Changing an Antibody Fv Against an Imm33 Domain Protein, Trial by Trial

The target is an Imm33 domain-containing immunity protein from Burkholderiales.

Target sequence: MSTLPRPDAPSPVLTGPGRCLATDKVVVDRQPVRFMYREAPMFAEDSGWRFLAGTESDEYMENPKHQRAHDLTVLASHDPSIVPHLEAPVGAAFQKPVKDGPFEDAGDWEADED

Starting binder, an antibody Fv whose heavy and light chains are marked H: and L:, each numbered sequentially: VH: QVQLQESGPGLVAPSQSLSITCTVSGFSLTDYEVNWVRQPPGKGLEWLGMINDDGDTAYNSALKSRLSISKDNSKSQVFLKMNSLHTDDTARYYCARAVYGPIHYWGQGTTLTVSS VL: DIVLTQSPASLSASVGETVTITCRASGNAIKEVAWYQQKQGKSPQLLVYYASLRADGVPSRFSGSGSGTQYSLKINSLQPDDFGSYYCQHLSSYNSTFGGGTKLEIK

Predicted structure:
């Protein structure tokens, strides 16, 4: 399983609500963010952004310890490819079709956690 | 220090095939994507395709029937092959390192002339 | 595939002037746009990526902006070393594309 290549540029400065959720596949295992979506904020300073590596199984996601709150600056430093999308409104979703490539609009994706 | 260097045949006849080698140093091909870009004399840049750290490829849709990109991680080499050459394929060919899209490092390029 | 229409194709300007080069995308590029400078006889060099982020070592007189289908590169206080060709790129995993280029010449 390939690790995230190091970015070639420093992290940009971010503004606005500063927290997000990300899985440990992204933050601890250092896999690239391959899926990101924005939902209604659920906690203090929550931006609504959620970040996944795209390798998380349903069983993995059932363990609440595998997804934790982080500052958005931590995520942007980890994977700066998320940065141009952070201003998108609630309901937006983006995916990388190729691990090392840029994001695309995820189109008609919807959260299925109801 | 990151370097990419292209080497190719220089001159090739029409209908033949091109093979260009990109030799990289200062980084591992298991960690980074390499892109191929060409530039005809006096004209603009044209993206040809890429090979990522896992060996996945993508190609310019107008050219993909003629293109093949491969690599040898242990030799730090990336290969561009193009079949059925036309005189319009005369250009400078670059290999370049990218991650998440933007191309931060470019080779010097090597010139291919397609002529009888 | 996103087609990029870059304008103007050529531009003459004096040292100290400010110029703007534009890049129009045939569809929403979602800020997945980069800008490159190419001096005559040299390889391209990255100036700006993700529409507005400057690459390492690029002077602050270069700035990028835009969203949706409209993107721009602005060069304040032109220096002699800024003359050359400029290209925008749509960043895509499937079929990345470049604009047609803008040649910036000294007046």
């Amino acid at each position: 399983m390939s690790t995230l290549p190091r970015p070639d540029a420093p992290s940009p400065v971010l503004t606005g609500p500063g927290r997000c959720l990300a899985t440990d596949k992204v933050v601890v295992d250092r896999q690239p963010v391959r899926f990101m979506y924005r939902e209604a904020p659920m906690f203090a300073e929550d931006s609504g952004w959620r970040f996944l590596a795209g390798t998380e199984s349903d069983e993995y996601m059932e363990n609440p310890k595998h997804q934790r709150a982080h500052d958005l600056t931590v995520l942007a430093s980890h994977d700066p490819s998320i940065v141009p999308h952070l201003e998108a409104p609630v309901g937006a979703a983006f995916q990388k079709p190729v691990k090392d490539g840029p994001f695309e609009d995820a189109g008609d994706w919807e959260a299925d956690e109801d | 220090q990151v370097q990419l260097q292209e080497s190719g045949p220089g001159l090739v006849a029409p209908s033949q095939s091109l093979s260009i080698t990109c030799t990289v140093s200062g980084f591992s091909l298991t960690d980074y994507e390499v892109n191929w870009v060409r530039q005809p004399p006096g004209k603009g840049l044209e993206w040809l395709g890429m090979i990522n750290d896992d060996g996945d490829t993508a190609y310019n849709s107008a050219l993909k029937s003629r293109l093949s990109i491969s690599k040898d991680n242990s030799k730090s080499q990336v290969f561009l092959k193009m079949n059925s050459l036309h005189t319009d394929d005369t250009a400078r060919y670059y290999c370049a390192r990218a991650v998440y899209g933007p191309i931060h490092y470019w080779g010097q390029g090597t010139t291919l002339t397609v002529s009888s | 595939d996103i087609v990029l229409t870059q304008s103007p194709a050529s531009l003459s300007a004096s040292v100290g002037e400010t110029v703007t080069i534009t890049c129009r995308a045939s569809g929403n590029a979602i800020k997945e746009v980069a800008w490159y400078q190419q001096k005559q006889g040299k390889s391209p060099q990255l100036l700006v990526y993700y529409a507005s982020l400057r690459a390492d070592g690029v002077p602050s007189r270069f700035s990028g902006s835009g969203s949706g289908t409209q993107y721009s590169l602005k060069i304040n206080s032109l220096q002699p070393d800024d003359f050359g060709s400029y290209y925008c790129q749509h960043l895509s995993s499937y079929n990345s594309t470049f604009g047609g280029g803008t040649k910036l010449e000294i007046k």

Every structure and outcome here is computed by a structure prediction model, and none has been tested at the bench.

Q: Trial 1. The starting design is the first baseline. Will the target be bound less tightly after serine in place of H:Tyr100, in CDR-H3?

A: No, more tightly, by a plain margin in the prediction, so serine is carried forward into the baseline. H:Tyr100 lies against the target's Pro32, Asp79, Ser81, Lys96 and Asp100, and its backbone hydrogen-bonds to the backbone of Asp100. H:Ser100 keeps that backbone bond and gives up the broad packing for a hydrogen bond to Lys96. Perhaps a small polar side chain is enough beside these mostly polar residues.

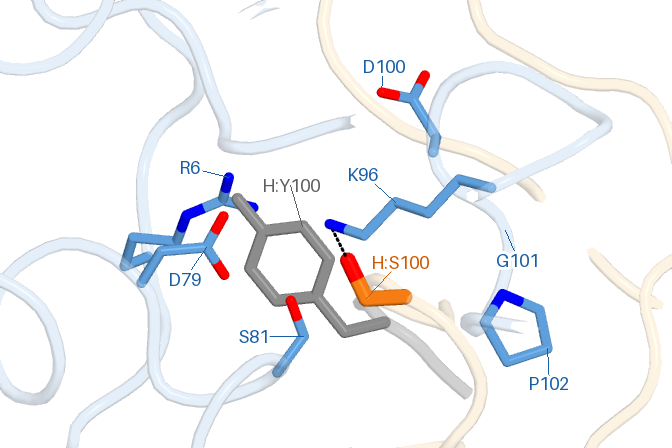
Serine in place of H:Tyr100, with the old side chain in gray, the new one in orange and the target's residues, including Ser81, Lys96 and Asp100, in blue. Throughout, dashed lines are the polar contacts of just the one model drawn; the text follows the consensus of the predictions, so the two can differ.

Q: Trial 2. Rank tryptophan in place of L:Tyr49, a framework residue at the edge of the interface, against the baseline: which binds the target more strongly?

A: The baseline is predicted to bind far more strongly, and it stays as it was. L:Tyr49 only grazes the target's Asp8 and Ala9. With tryptophan, the model finds no placement it can trust, so no new contacts can be read. Tryptophan is larger, and the extra bulk may be poorly accommodated here, though such slight contacts hardly explain so large a loss.

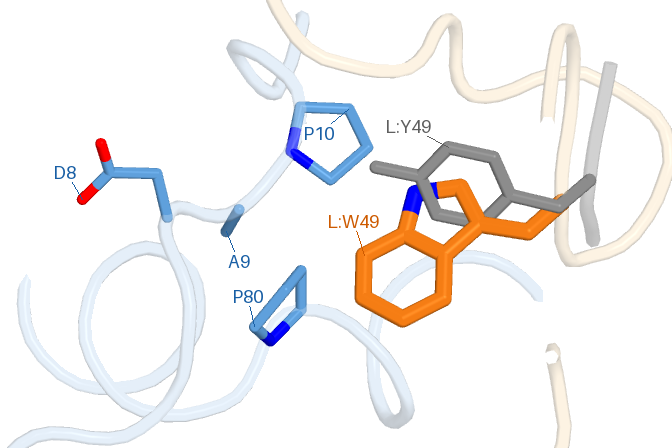
Tryptophan in place of L:Tyr49, near the target's Asp8, Ala9, Pro10 and Pro80.

Q: Trial 3. Would phenylalanine in place of L:Leu53, in CDR-L2, be considered an affinity-maturing change?

A: No, it is predicted to erode affinity by a large margin, and the baseline is kept. L:Leu53 rests on the target's Val83, one greasy side chain against another. Phenylalanine is also greasy, yet the predicted complex loses its reliable pose. Since the hydrophobic character is retained, the likelier problem is the size or shape of the aromatic ring.

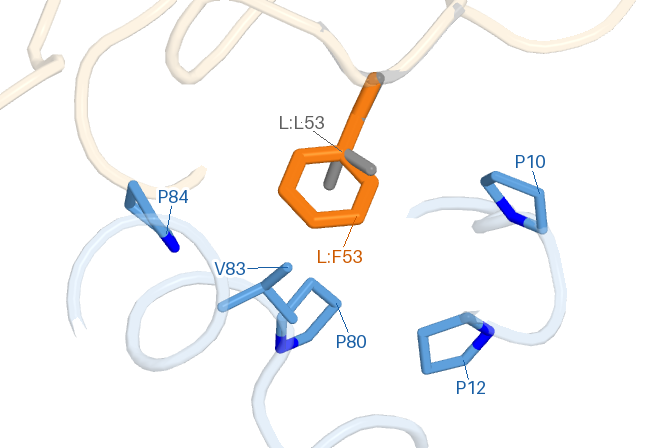
Phenylalanine in place of L:Leu53, laid onto the earlier design's pose, near the target's Val83 and Pro84.

Q: Trial 4. What is arginine in place of L:Ile30, in CDR-L1, likely to do to binding?

A: Likely diminish it, and by a lot, according to the prediction; the baseline does not change. L:Ile30 packs against the target's His85, Phe94 and Glu104. L:Arg30 loses that packing and forms a salt bridge with Asp105 instead. The new charge pairing apparently does not repay the loss of a hydrophobic contact with Phe94.

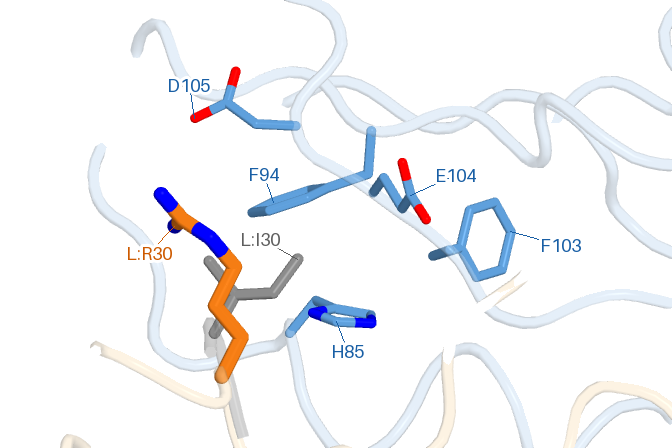
Arginine in place of L:Ile30, with the target's His85, Phe94, Glu104 and Asp105 among the residues drawn.

Q: Trial 5. Will the target be bound less tightly after isoleucine in place of L:Ser93, in CDR-L3?

A: Yes, far less tightly in the prediction, so serine stays. L:Ser93 is a small side chain packed on the target's Val98. Isoleucine might seem a good partner for valine, but the model can no longer place the binder dependably. The added bulk, the lost polarity or both may be to blame.

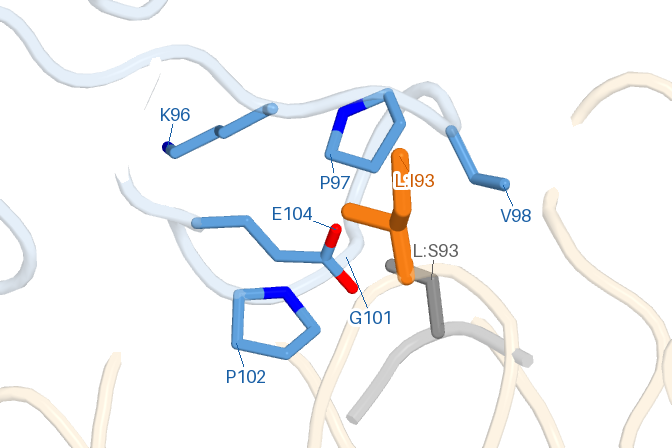
Isoleucine in place of L:Ser93, laid onto the earlier design's pose, near the target's Pro97, Val98 and Glu104.

Q: Trial 6. Rank threonine in place of H:Asn52, in CDR-H2, against the baseline: which binds the target more strongly?

A: Neither; the two are predicted to be about equal, and the baseline keeps asparagine. The side chain of H:Asn52 hydrogen-bonds to the backbone of the target's Lys99. H:Thr52 loses that bond and makes only slight contact with Val98, while L:Tyr94 also stops packing on Val98. The contacts alone would suggest a loss, so they do not explain the tie.

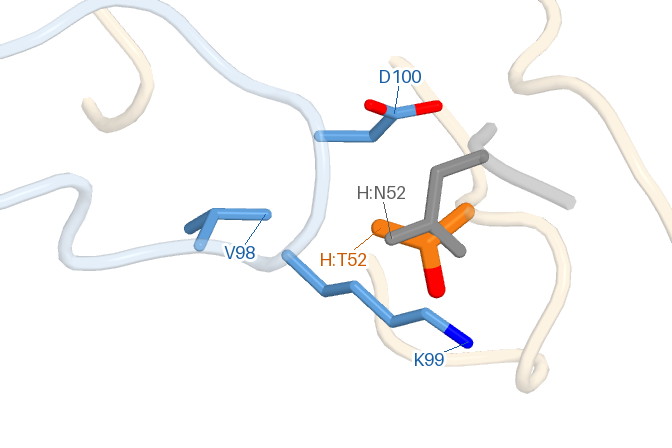
Threonine in place of H:Asn52, near the target's Val98, Lys99 and Asp100.

Q: Trial 7. Would tyrosine in place of L:Glu32, in CDR-L1, be considered an affinity-maturing change?

A: No, it is predicted to erode affinity severely, and the baseline is retained. L:Glu32 both packs against the target's His85 and hydrogen-bonds to it. Tyrosine leaves the model without a trustworthy pose. It is bulkier and lacks glutamate's negative charge, and either difference could cost the contact with His85.

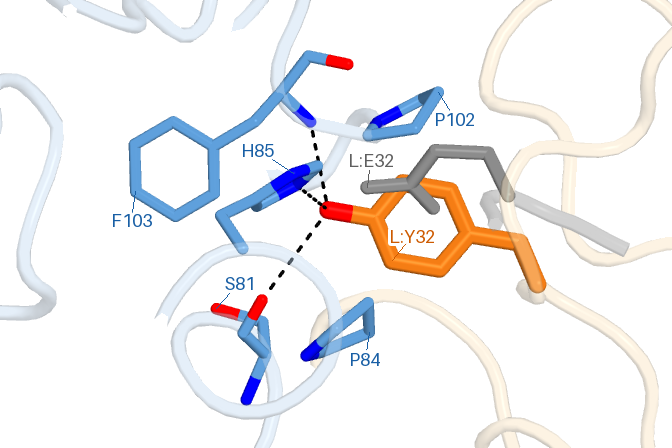
Tyrosine in place of L:Glu32, with the target's His85 and Phe103 among the residues drawn.

Q: Trial 8. What are two changes in CDR-H3, lysine in place of H:Ser100 and phenylalanine in place of H:Gly101, likely to do to binding together?

A: Likely diminish it, with a large predicted loss; neither is carried forward. H:Ser100 hydrogen-bonds to the target's Lys96 and, through its backbone, to Asp100. H:Gly101 lightly touches Asp100, Gly101 and Pro102. With both changes the pose is no longer dependable. Lysine would bring a positive charge near Lys96, and phenylalanine adds bulk where there was no side chain, but the pair cannot be separated.

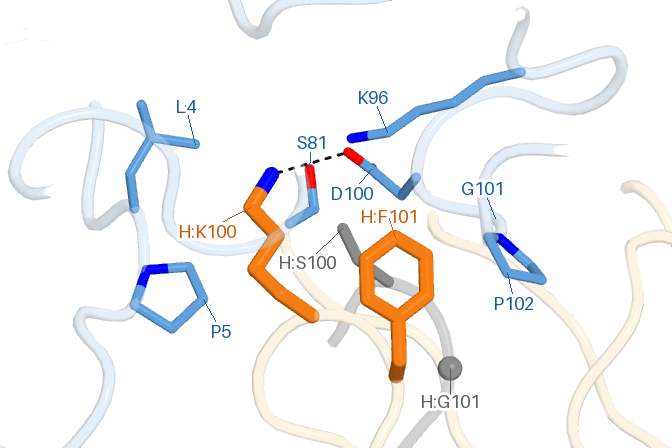
Lysine in place of H:Ser100 and phenylalanine in place of H:Gly101, near the target's Lys96, Asp100 and Pro102.

Q: Trial 9. Will the target be bound less tightly after arginine in place of H:Tyr32, in CDR-H1?

A: No, more tightly, by a plain predicted margin, and arginine joins the baseline. H:Tyr32 has no steady contact with the target. H:Arg32 just reaches Asp100, whose negative charge should suit it. Nearby, H:Ser100 gains a second backbone hydrogen bond to Asp100, and H:Asp53 no longer sits in an unfavorable like-charge approach to that residue.

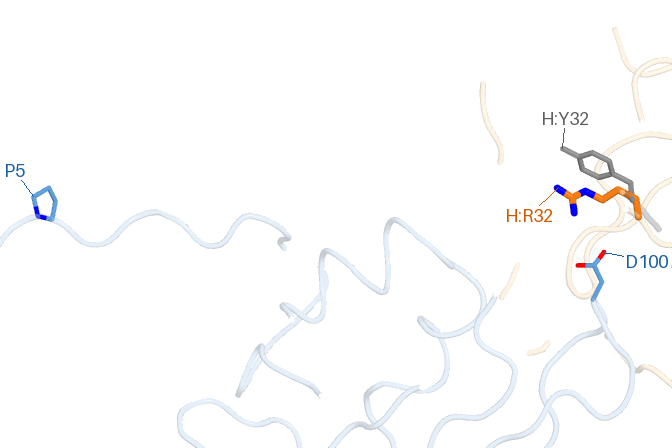
Arginine in place of H:Tyr32, near the target's Pro5 and Asp100.

Q: Trial 10. Rank lysine in place of L:Tyr50, in CDR-L2, against the baseline: which binds the target more strongly?

A: The baseline, by a large predicted margin, so tyrosine remains. L:Tyr50 packs on the target's Pro80, Ser81 and Pro84. Lysine gives no pose that can be relied on. An aromatic ring generally packs well on prolines, and a flexible charged chain is probably a poor substitute.

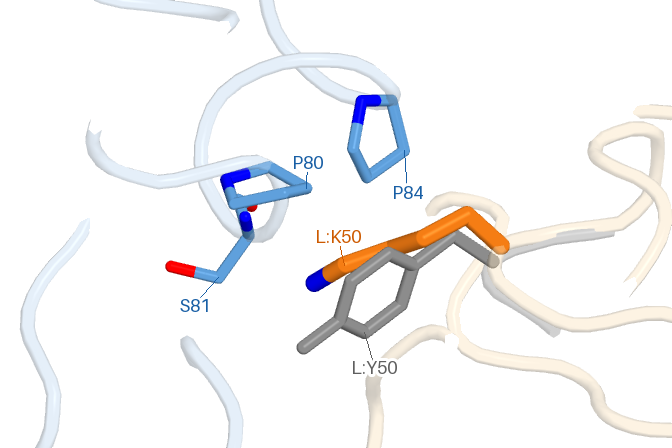
Lysine in place of L:Tyr50, laid onto the earlier design's pose, near the target's Pro80, Ser81 and Pro84.

Q: Trial 11. Would threonine in place of L:Ser92, in CDR-L3, be considered an affinity-maturing change?

A: No, affinity is predicted to fall sharply, and serine is kept. L:Ser92 touches the target's Pro102 and Glu104 only lightly. Threonine is a close relative, one methyl group larger, yet the model loses its grip on the pose. The contacts do not explain such a heavy penalty.

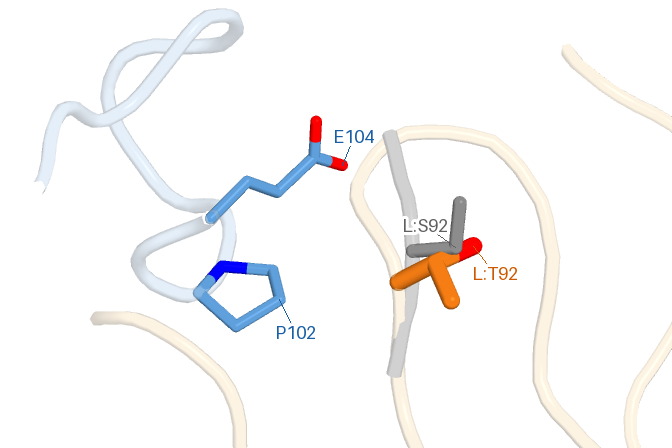
Threonine in place of L:Ser92, near the target's Pro102 and Glu104.

Q: Trial 12. What are asparagine in place of H:Ser100, in CDR-H3, and asparagine in place of L:Ser92, in CDR-L3, likely to do to binding together?

A: Likely diminish it, by a plain predicted margin, so both serines stay. H:Asn100 keeps the hydrogen bond to the target's Lys96 and the backbone-to-backbone bond with Asp100. It adds packing on Ser81 but loses the second backbone bond to Asp100. L:Asn92 touches Pro102 and Glu104 as lightly as serine did. The lost bond may contribute, but the trial cannot assign blame to either change.

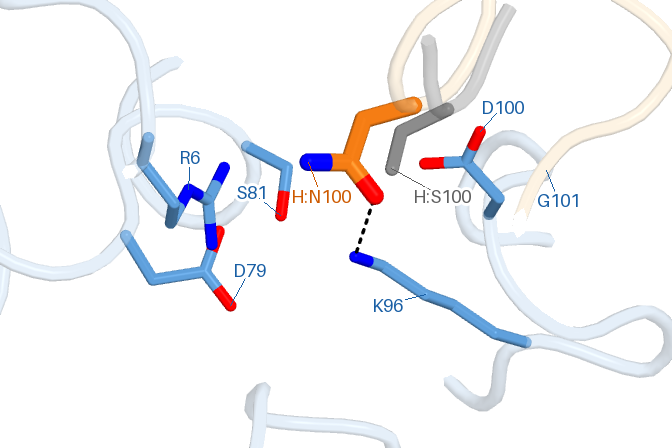
Asparagine in place of H:Ser100, with the old binder laid onto the new pose, near the target's Ser81, Lys96 and Asp100.

Q: Trial 13. Will the target be bound less tightly after serine in place of H:Glu33, in CDR-H1, together with lysine in place of L:Ser92, in CDR-L3?

A: No, more tightly, by a plain predicted margin, and both changes enter the baseline. H:Glu33 only brushes the target's Lys99, Asp100 and Gly101; H:Ser33 hydrogen-bonds to Asp100 through both backbone and side chain. L:Lys92 packs on Glu104, and neighboring L:Ser93 gains a backbone hydrogen bond to it. In exchange, H:Asn52 stops packing on Val98 and H:Ser100 loses its second backbone bond to Asp100. Removing a negative charge near Asp100 and placing a positive one by Glu104 both make sense, but their shares are unknown.

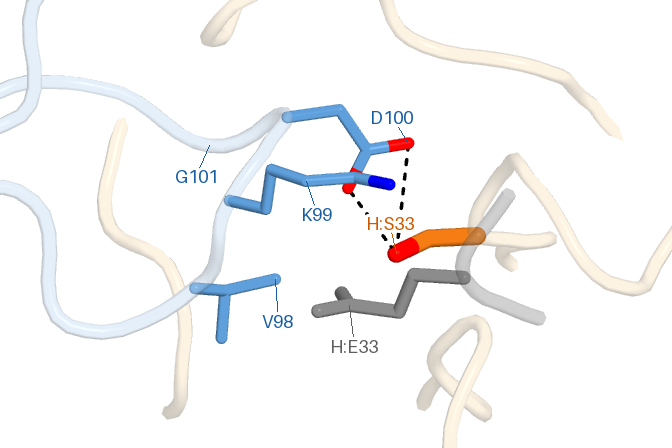
Serine in place of H:Glu33, near the target's Val98, Lys99, Asp100 and Gly101.

Q: Trial 14. Rank tyrosine in place of H:Ser100, in CDR-H3, against the baseline: which binds the target more strongly?

A: Neither; they are predicted to be about equal, and serine stays. This restores the starting residue in a changed setting. H:Tyr100 packs on the target's Leu4, Pro32, Ser81, Lys96 and Asp100, and the backbone bond with Asp100 persists. The wider packing brings no predicted gain, and serine's earlier advantage does not show here either, so its value seems to depend on its surroundings.

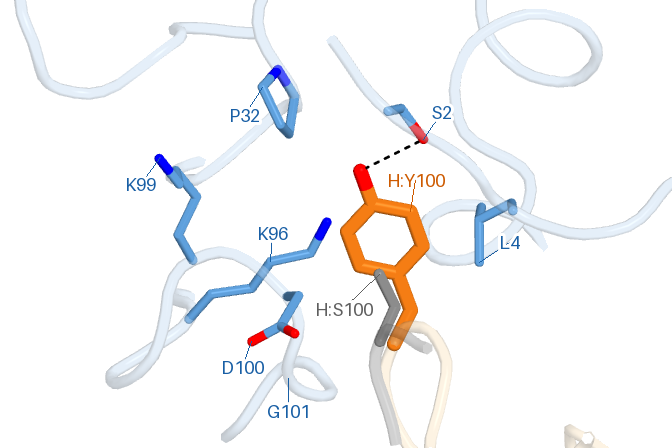
Tyrosine in place of H:Ser100, with the target's Leu4, Pro32, Lys96 and Asp100 among the residues drawn.

Q: Trial 15. Would isoleucine in place of H:Asn52, in CDR-H2, be considered an affinity-maturing change?

A: No, it is predicted to erode affinity by a large margin, and asparagine stays. H:Asn52 now touches the target's Val98 only lightly. Isoleucine leaves no reliable pose. Threonine was tolerated here in an earlier baseline, so the loss of polarity is a plausible reason.

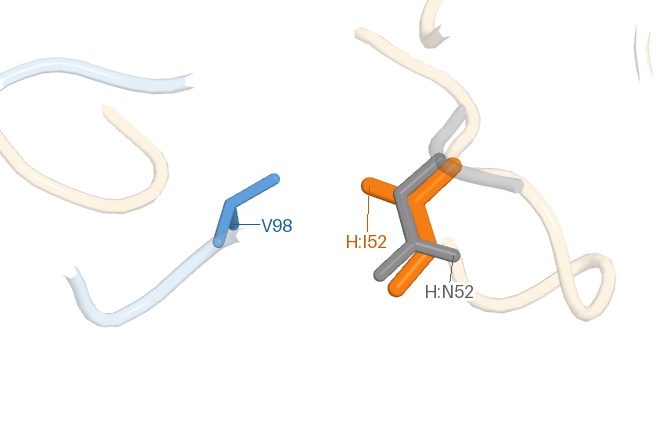
Isoleucine in place of H:Asn52, laid onto the earlier design's pose, near the target's Val98.

The best design overall is the baseline set in trial 13, with H:Arg32, H:Ser33, H:Ser100 and L:Lys92. It is predicted to bind far better than the starting design.

Best design: VH: QVQLQESGPGLVAPSQSLSITCTVSGFSLTDRSVNWVRQPPGKGLEWLGMINDDGDTAYNSALKSRLSISKDNSKSQVFLKMNSLHTDDTARYYCARAVSGPIHYWGQGTTLTVSS VL: DIVLTQSPASLSASVGETVTITCRASGNAIKEVAWYQQKQGKSPQLLVYYASLRADGVPSRFSGSGSGTQYSLKINSLQPDDFGSYYCQHLKSYNSTFGGGTKLEIK

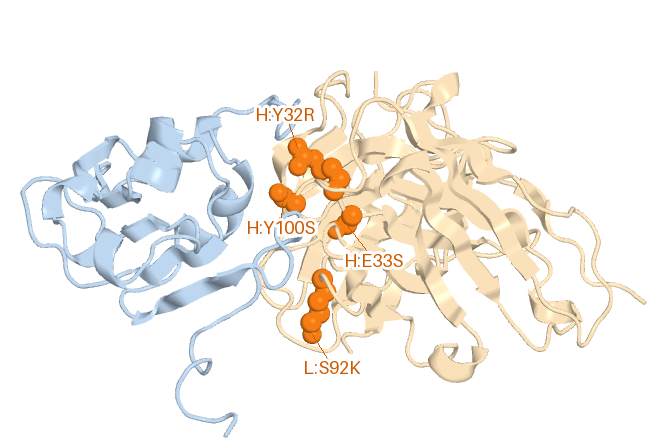
The whole final complex, with the target in pale blue, the binder in pale orange and the side chains that differ from the start as orange spheres.

What does this target want from a binder? On the heavy-chain side, the predictions favor small polar or positively charged groups around the target's Asp100. H:Ser33 and the backbone of H:Ser100 bond to it, and H:Arg32 helps although it also sits near Lys99, a like charge. H:Asp53 pairs with Lys99 and is worth keeping, though it was never varied. Position H:100 accepts serine or tyrosine in the final setting, while H:52 appears to need a polar side chain.

On the light-chain side, the predictions favor keeping hydrophobic L:Ile30 against Phe94, L:Glu32 on His85, aromatic L:Tyr50 on Pro80 and Pro84, L:Leu53 on Val83 and small L:Ser93 by Val98. L:Lys31, which pairs with Glu87, was not tested. At L:92, lysine beside Glu104 looks promising, but it arrived together with H:Ser33, and threonine fared badly there.

What to avoid, on these predictions, is extra bulk at L:49, L:53 and L:93, and charge in place of the packing residues L:Ile30 and L:Tyr50. A new salt bridge is no sure compensation for lost hydrophobic contact.